Side-chain swaps in a nanobody against a Paenibacillus NUDIX hydrolase

The target was a NUDIX hydrolase from Paenibacillus: MKHMLASGLVIRDGRFLMVKQNKHGRIFWNFPGGHIEQGEIPEEACIREIEEETGYRVSIEECVSASPGKHVFIARIISGNMKLEDKLLDIAWVSESEEEKWDNKTLEILEKYKAFMDNRNEQ

The starting nanobody, numbered sequentially rather than by an antibody scheme, was: QVQLQESGGGLVQPGGSLRLSCAASGSSISDKVMGWYRQAPGKQRELVAAISQFGSTVYADSVKGRFTISRDNAKNTVYLQMNSLKPEDTAVYYCTARRLLSPLAYWGQGTQVTVSS

Computed backbone of the complex, before any changes:
């Protein structure tokens, strides 16, 4: 079965909430998120994963993309305090200018976000 | 307060198709998660499919590839297209509406679907 993933873009003052991961020795920054559990609505998976990974409770504001295998949402913090999940290495509010914290996957998501925001303004 | 009315149930032969509709009134479904549950005699009620206000869907494994949930917010209506029906799909089907993460849902009265020769 293909994995279904949900990730959240939490933006504050032009910066994105990101977490630092170690996956099989590869260390990289990513948006908070994870696998959608069986029977779970992708938005609910996004909310659950963000709370688990960052300590923040969020609400979903928009769906940026819903491609096969991955859903990306814009989410807003409604409560909680920053608390990094034990298995993660770091958490930060990351700007676009911190080039070392971005990779091809997160840059692709950033481009989808920008395209989404541009289309909203034209509507 | 939203009120939900299901329609489209009935008797169908195995392999056949039915389309259930759920008309909502009292408030808009545009900000709600809409769902279909079913309950067969002697069994617990189970989720069949749900669709979020953003269009995300989830299906029970037993219906994946055969059933499709959809919504038409302009008509305040949710649909369940049921194809390749099997006798084990026989149940009362209920439409539901809830806000995301809410434990409280509004429920319709149910519509009977019977798959039998």
């Amino acid at each position: 079965m293909k994995h279904m993933l949900a990730s959240g873009l939490v933006i504050r003052d032009g910066r994105f909430l990101m977490v630092k991961q170690n996956k099989h020795g590869r260390i990289f920054w990513n948006f908070p998120g994870g696998h959608i559990e069986q029977g779970e609505i992708p938005e609910e998976a996004c909310i659950r994963e963000i709370e688990e990974e960052t300590g923040y409770r969020v609400s979903i504001e928009e769906c940026v993309s819903a491609s096969p295998g991955k859903h990306v949402f814009i989410a807003r913090i409604i409560s909680g305090n920053m608390k990094l999940e034990d298995k993660l290495l770091d958490i930060a509010w990351v700007s676009e200018s911190e080039e070392e914290k971005w990779d091809n996957k997160t840059l692709e998501i950033l481009e989808k976000y920008k395209a989404f925001m541009d289309n909203r303004n034209e509507q | 307060q939203v009120q939900l009315q299901e329609s489209g149930g009935g008797l169908v032969q195995p392999g056949g198709s039915l389309r259930l509709s759920c008309a909502a009134s009292g408030s808009s479904i545009s900000d709600k998660v809409m769902g279909w549950y079913r309950q067969a005699p002697g069994k617990q009620r189970e989720l069949v499919a749900a669709i979020s206000q953003f269009g995300s869907t989830v299906y029970a494994d037993s219906v994946k590839g055969r059933f499709t949930i959809s919504r038409d917010n302009a008509k305040n209506t949710v649909y369940l297209q049921m194809n390749s029906l099997k006798p084990e799909d026989t149940a009362v089907y209920y439409c539901t509406a809830r806000r995301l993460l809410s434990p409280l849902a509004y429920w319709g009265q149910g519509t009977q679907v019977t798959v039998s020769s």

All structures and binding effects here were predicted from computer models, not measured.

When Thr57Val and Val58Ala went into the binder's CDR2, predicted affinity for the target rose. Position 57 only grazed the target's Pro42, before and after. The binder's Val58 had rested on the target loop of Gly39, Glu40 and Ile41, whereas the smaller alanine touched just Ile41. In CDR3, Leu100 gained the target's Ile47, and both Leu100 and Leu101 left its Glu44. Less bulk against the loop may have let the binder settle differently, though neither swap could be credited alone. Both were kept.

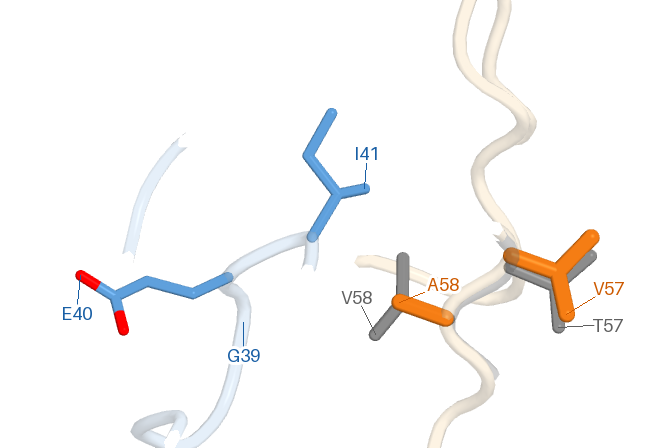
Thr57Val and Val58Ala beside the target's Gly39, Glu40 and Ile41, with old side chains in gray, new ones in orange and target residues in blue. The close-ups each come from a single predicted structure, whose polar contacts are dashed; the discussion ignores those that don't recur across predictions.

The Leu101Asn mutant was expected to bind more strongly than the best design so far. The CDR3 leucine had lain against Ser59 on a target strand. Asparagine preserved that contact and added a hydrogen bond to the backbone of the target's Val58. An exposed strand offers polar backbone groups that an amide can pair with and a leucine cannot, which probably explained the gain. Asn101 was carried forward.

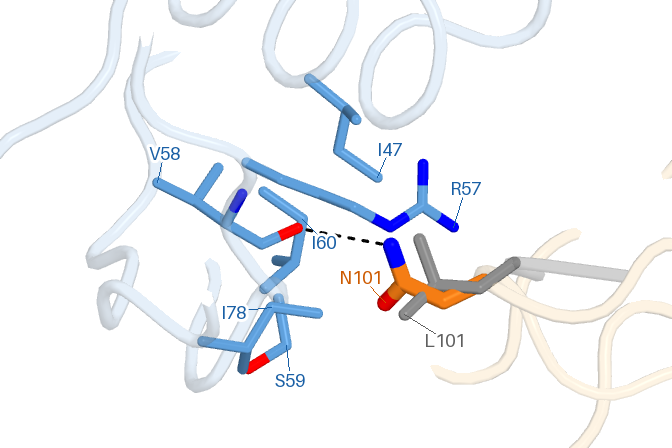
Leu101Asn near the target's Val58, Ser59 and Ile60.

Set against the best design so far, the mutant with Arg98Gly and Asn101Tyr was predicted to bind far more weakly. The binder's Arg98 had formed a salt bridge with the target's Glu44, and Asn101 had bonded to the strand backbone. The mutant could not be placed reliably, so its contacts were unknown. Losing a charge pair and a compact amide together was a plausible cause, and both swaps were dropped.

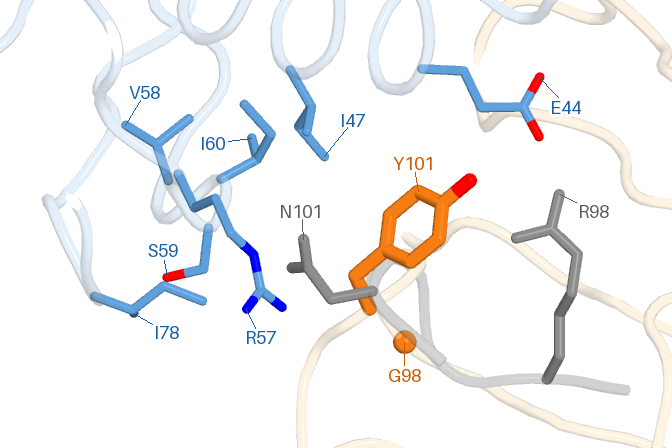
Arg98Gly and Asn101Tyr with the target's Glu44, Val58 and Ser59.

The combination of Gly55Arg and Ser56Asn in CDR2 helped predicted binding. Position 55 had no lasting contact with the target as either residue. Ser56 had touched the target's Pro42 and hydrogen-bonded to its Glu43. Asparagine did both, and also packed against Glu43 and reached a second hydrogen-bond partner, the target's His71. Meanwhile the binder's Phe54 lost touch with the target's Glu61. The longer amide, linking a helix to a strand, looked the likelier contributor, but the swaps arrived together and both were kept.

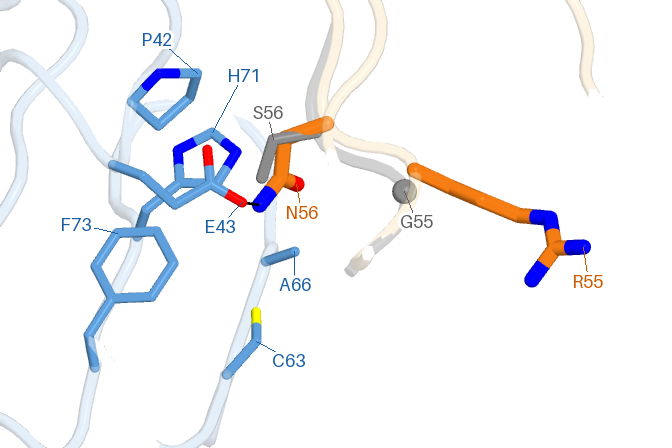
Gly55Arg and Ser56Asn, with the target's Pro42, Glu43 and His71.

With Ala105Arg in the binder, predicted affinity held about steady. Neither side chain at this CDR3 position made a consistent contact with the target. Although the binding site was rich in glutamates, an extra positive charge with no partner apparently offered little. The swap was not adopted.

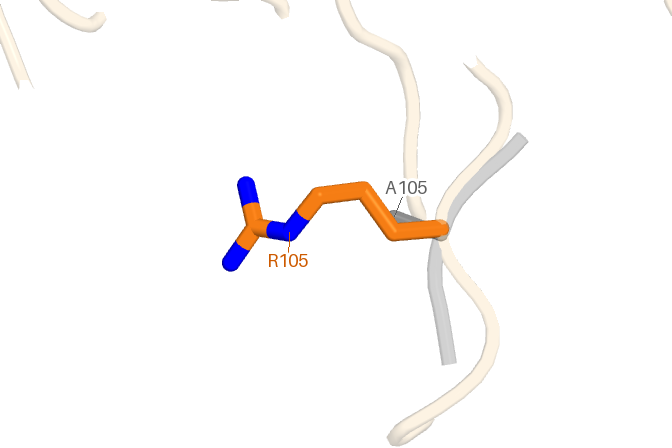
Ala105Arg, with no target residue close enough to be drawn.

The mutant carrying Ser28Asp and Val57Thr was expected to bind on par with the best design so far. Position 28, in CDR1, stayed clear of the target, while valine and threonine at 57 both only brushed its Ile41 and Pro42. These similarly shaped residues seemed interchangeable at the rim of the interface. Ser28 and Val57 stayed.

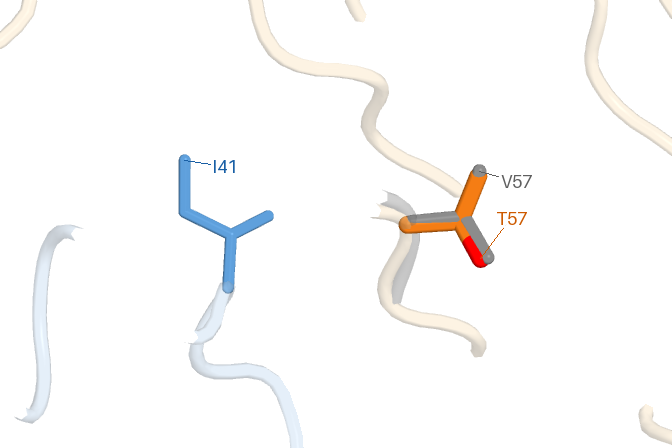
Val57Thr beside the target's Ile41.

Compared with the best design so far, the double reversion Asn56Ser and Asn101Leu bound far more weakly in the prediction. Serine retained the hydrogen bond to the target's Glu43 but lost the one to His71. Leucine lay against the target's Ile47 and Ser59 but could not bond to its Val58 backbone. The binder's Phe54 also traded the target's Cys63 for Glu61, and framework Asp61 lost a hydrogen bond to the target's Gln38. The new nonpolar contacts apparently did not repay the polar losses, so both asparagines stayed.

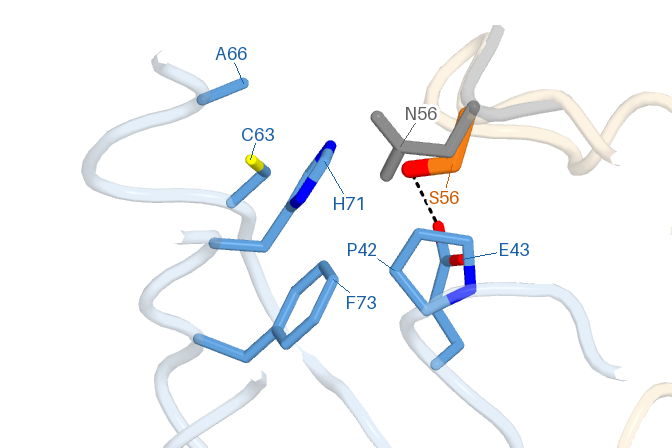
Asn56Ser with the target's Pro42, Glu43 and His71.

The pairing of Ser52Tyr and Asn56Tyr badly hurt predicted binding. Both original CDR2 residues had hydrogen-bonded to the target's Glu43, and the mutant yielded no trustworthy arrangement of the complex. Two aromatic rings may have been too much for a space that small polar groups had filled. Neither was kept.

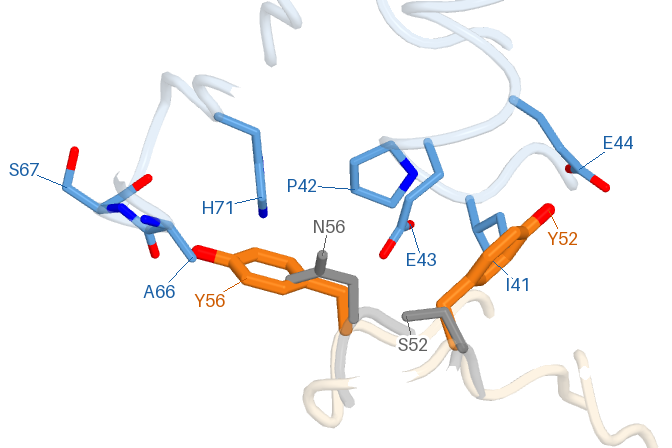
Ser52Tyr and Asn56Tyr near the target's Pro42, Glu43 and His71, with the mutant laid onto the earlier design's pose.

When Leu100Ser and Asn101Leu entered CDR3, predicted affinity fell sharply. Leu100 had nestled against the target's Glu43, Ile47 and Ile60, between helix and strand, while Asn101 bonded to the strand backbone. No dependable binding position emerged. The swaps reversed the loop's order of nonpolar and polar residues, presumably mismatching both with the surface opposite, and were discarded.

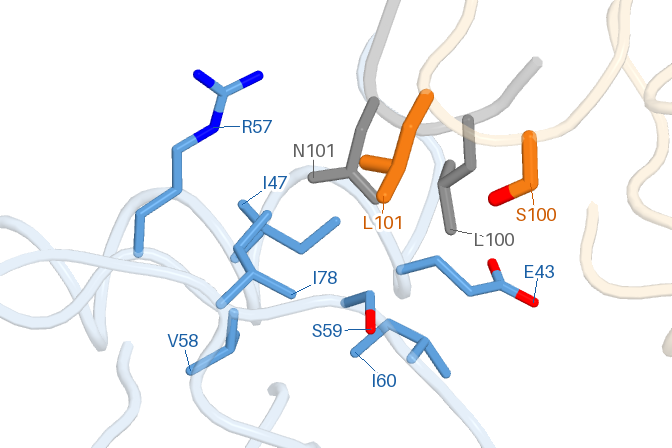
Leu100Ser and Asn101Leu with the target's Glu43, Ile47, Val58 and Ile60.

The single Asn101Leu mutant was expected to bind more weakly than the best design so far. Leucine again touched the target's Ile47 and Ser59 at the cost of the hydrogen bond to its Val58 backbone, and the binder's Ala58 picked up the target's Glu40. Extra packing thus seemed worth less here than one well-placed polar bond. Asn101 was retained.

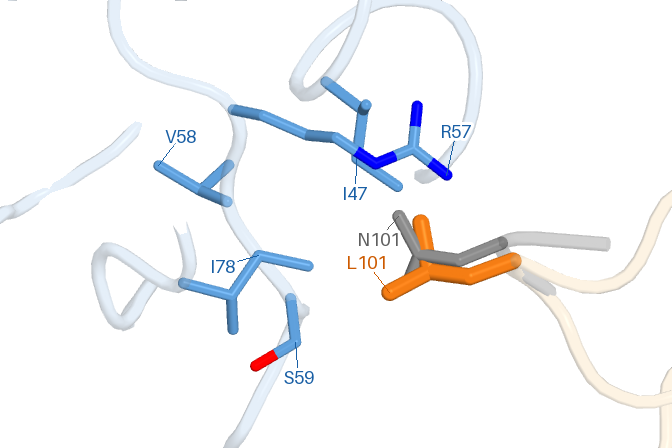
Asn101Leu beside the target's Ile47, Val58 and Ser59.

Next to the best design so far, the Asn56Arg mutant was predicted to be a much weaker binder. Arginine might seem a natural partner for the target's Glu43, but the modelled binder shifted. Arg56 instead bonded to the backbone of the target's Glu99 and lay against its Trp102, Asp103, Asn104 and Leu107, while the binder's Asn101 lost its strand bond. The long side chain probably did not fit where asparagine had, and it was set aside.

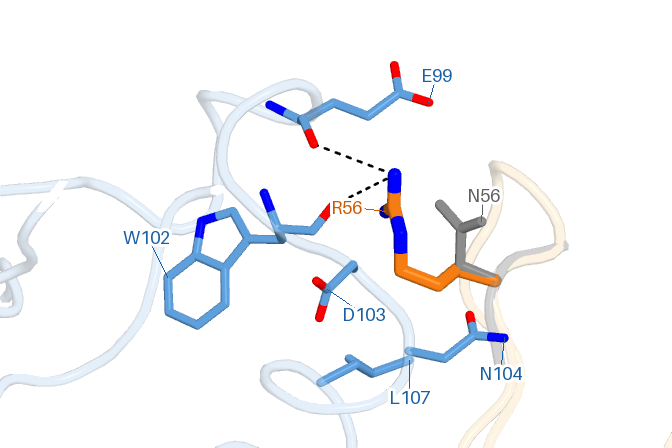
Asn56Arg by the target's Glu99, Trp102, Asp103, Asn104 and Leu107, with the old binder laid onto the new pose.

The Ser52Arg swap hurt predicted binding. Serine had hydrogen-bonded to the target's Glu43. With arginine the binder docked differently, the new side chain forming salt bridges with the target's Glu96 and Glu111 and touching its Leu107. Those charge pairs belonged to another pose, so they replaced the original interface instead of adding to it. Position 52 seemed to have little room for bulk, and serine stayed.

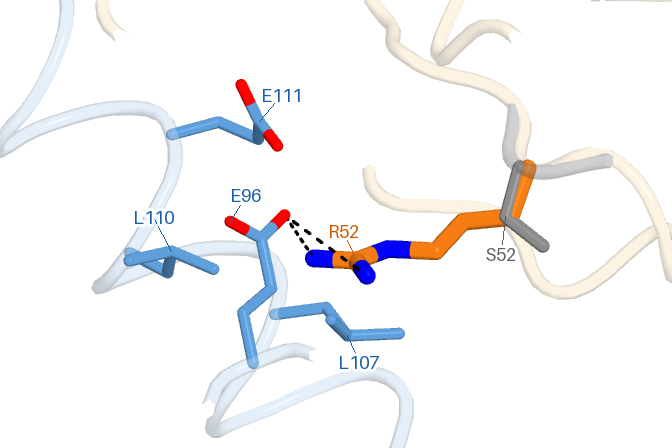
Ser52Arg by the target's Glu96, Leu107 and Glu111, with the old binder laid onto the new pose.

Putting Asn56Asp and Leu100Pro into the binder lowered predicted affinity steeply. In an altered pose, Asp56 merely skimmed the target's Pro68 and Pro100 had no stable contact. Aspartate resembles asparagine in shape, but it lacks the amide's hydrogen-bond donor and would be repelled by the target's Glu43. Proline removes leucine's reach and constrains the loop. Either could have caused the loss, and neither was kept.

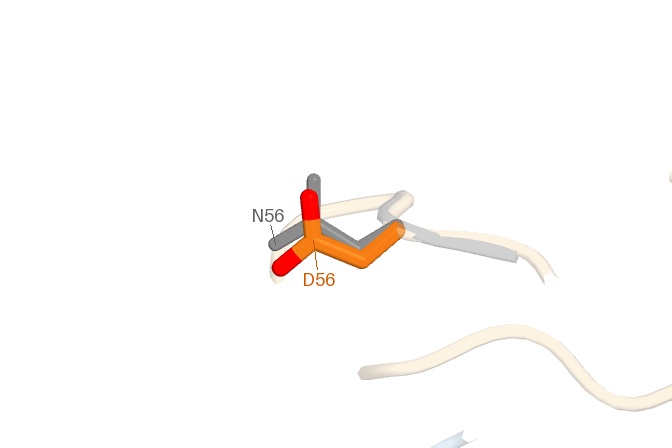
Asn56Asp, with the old binder laid onto the new pose and no target residue close enough to be drawn.

The mutant with Asn56Arg and Tyr59Arg was expected to bind much more weakly than the best design so far. The binder's Tyr59 had made no regular contact, whereas Asn56 had linked the target's Glu43 and His71. The modelling did not settle on a credible complex. Asn56Arg had been very damaging by itself, so the part played by Tyr59Arg remained unclear. Both were dropped.

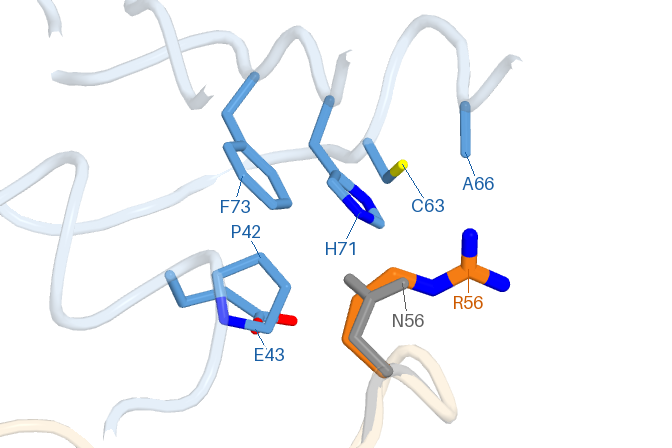
Asn56Arg with the target's Pro42, Glu43 and His71.

Weighed against the best design so far, the mutant with Phe54Trp and Leu100Trp was predicted to bind far less tightly. Phe54, in CDR2, had covered the target's Glu43, Ile60, Glu62 and Cys63, and Leu100 had shared Glu43 and Ile60 with it. The mutant's placement was too uncertain to interpret. Enlarging two residues that met the same patch may have overcrowded it, and the originals stayed.

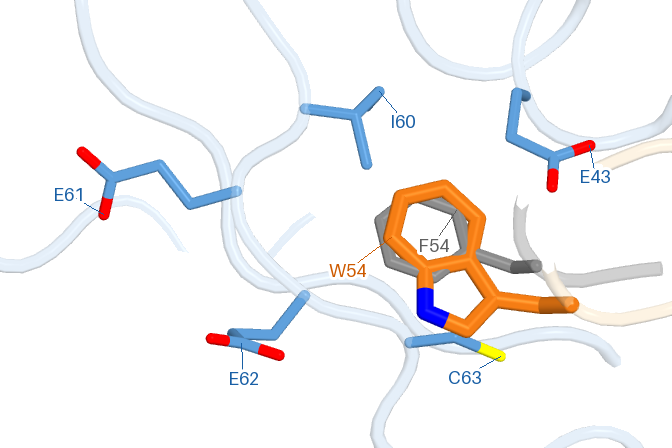
Phe54Trp with the target's Glu43, Ile60, Glu61, Glu62 and Cys63.

Together, Asn56Val and Arg98Tyr were very harmful to predicted binding. Valine sat against the target's Pro42, Glu43 and Cys63 but gave up both of asparagine's hydrogen bonds. Tyrosine touched and hydrogen-bonded to the target's Glu44, a neutral substitute for the salt bridge. The binder's Phe54 moved from the target's Cys63 to Glu61, and its Asp61 let go of the target's Gln38. Filling the same sites with less suitable chemistry seemed insufficient, and neither swap was adopted.

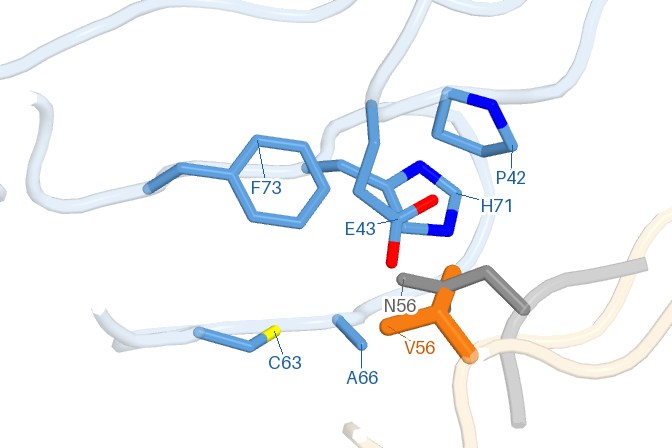
Asn56Val with the target's Pro42, Glu43, Cys63 and His71.

When Asn56Ser alone went into the binder, predicted affinity fell. Serine still touched the target's Pro42 and bonded to Glu43, but it lost the packing on Glu43 and fell short of His71. The binder's Phe54 regained the target's Glu61 without making up the difference. With Arg55 still present, this showed that Asn56 mattered in its own right in the models, probably through its longer reach. It was retained.

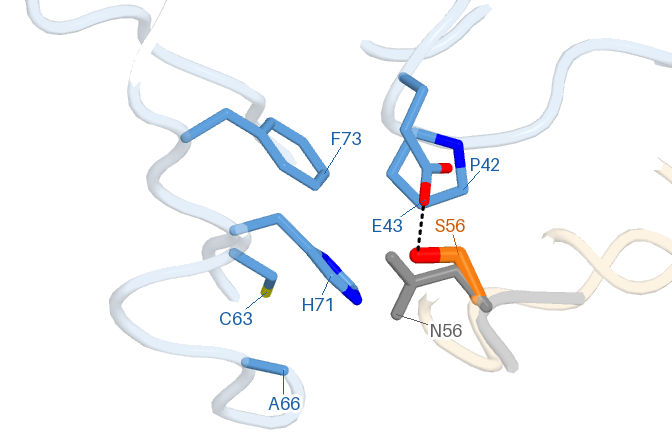
Asn56Ser beside the target's Pro42, Glu43 and His71.

The Phe54Tyr mutant was expected to bind more weakly than the best design so far. The added hydroxyl allowed a hydrogen bond to the backbone of the target's Glu61, and the ring still met Glu43, Glu62 and Cys63. However, it lost the target's Ile60, and the binder's Asn101 lost its backbone bond. Accommodating the hydroxyl may have pulled the interface out of register, so Phe54 stayed.

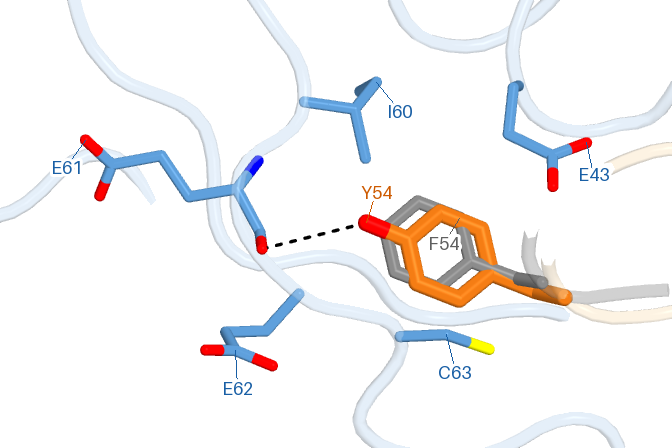
Phe54Tyr with the target's Glu43, Ile60, Glu61, Glu62 and Cys63.

The best design overall carried Gly55Arg, Ser56Asn, Thr57Val, Val58Ala and Leu101Asn. It was predicted to bind far better than the starting nanobody, with moderate confidence in the modelled interface.

Its sequence was: QVQLQESGGGLVQPGGSLRLSCAASGSSISDKVMGWYRQAPGKQRELVAAISQFRNVAYADSVKGRFTISRDNAKNTVYLQMNSLKPEDTAVYYCTARRLNSPLAYWGQGTQVTVSS

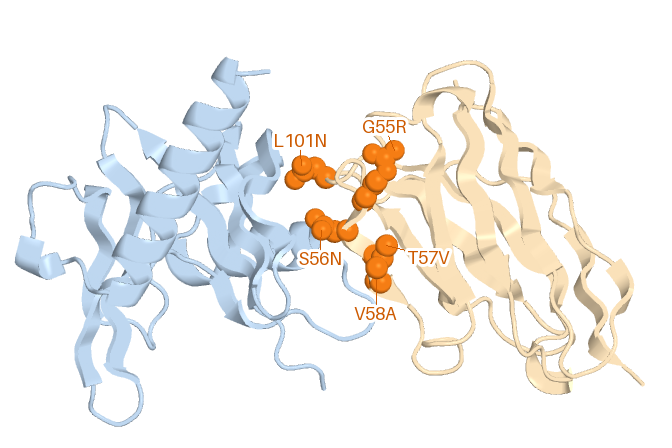
The whole final complex, with the target in pale blue, the binder in pale orange and side chains that differ from the start as orange spheres.

For this target, the predictions favored compact polar residues around a modest hydrophobic patch. The clearest preferences were for asparagine at binder position 56, linking the target's Glu43 and His71, and at 101, bonding to its Val58 backbone. A small Ser52 also served Glu43, and a plain phenyl ring at 54 covered the strand around Ile60 and Cys63. Leu100 against the target's Ile47 and Ile60, and Arg98 opposite its Glu44, looked worth keeping, although they were only changed alongside other residues. At the edge, the binder's Val33 and Ala58 rested on the target's Ile41, while framework Leu47 and Asp61 met its Gly39 and Gln38.

The predictions argued against long or bulky side chains at 52 and 56, a hydroxyl on the ring at 54, paired tryptophans at 54 and 100, and trading either asparagine's hydrogen bonds for nonpolar packing. Even on this acidic surface, they favored fit and precise hydrogen bonding over simply adding positive charge.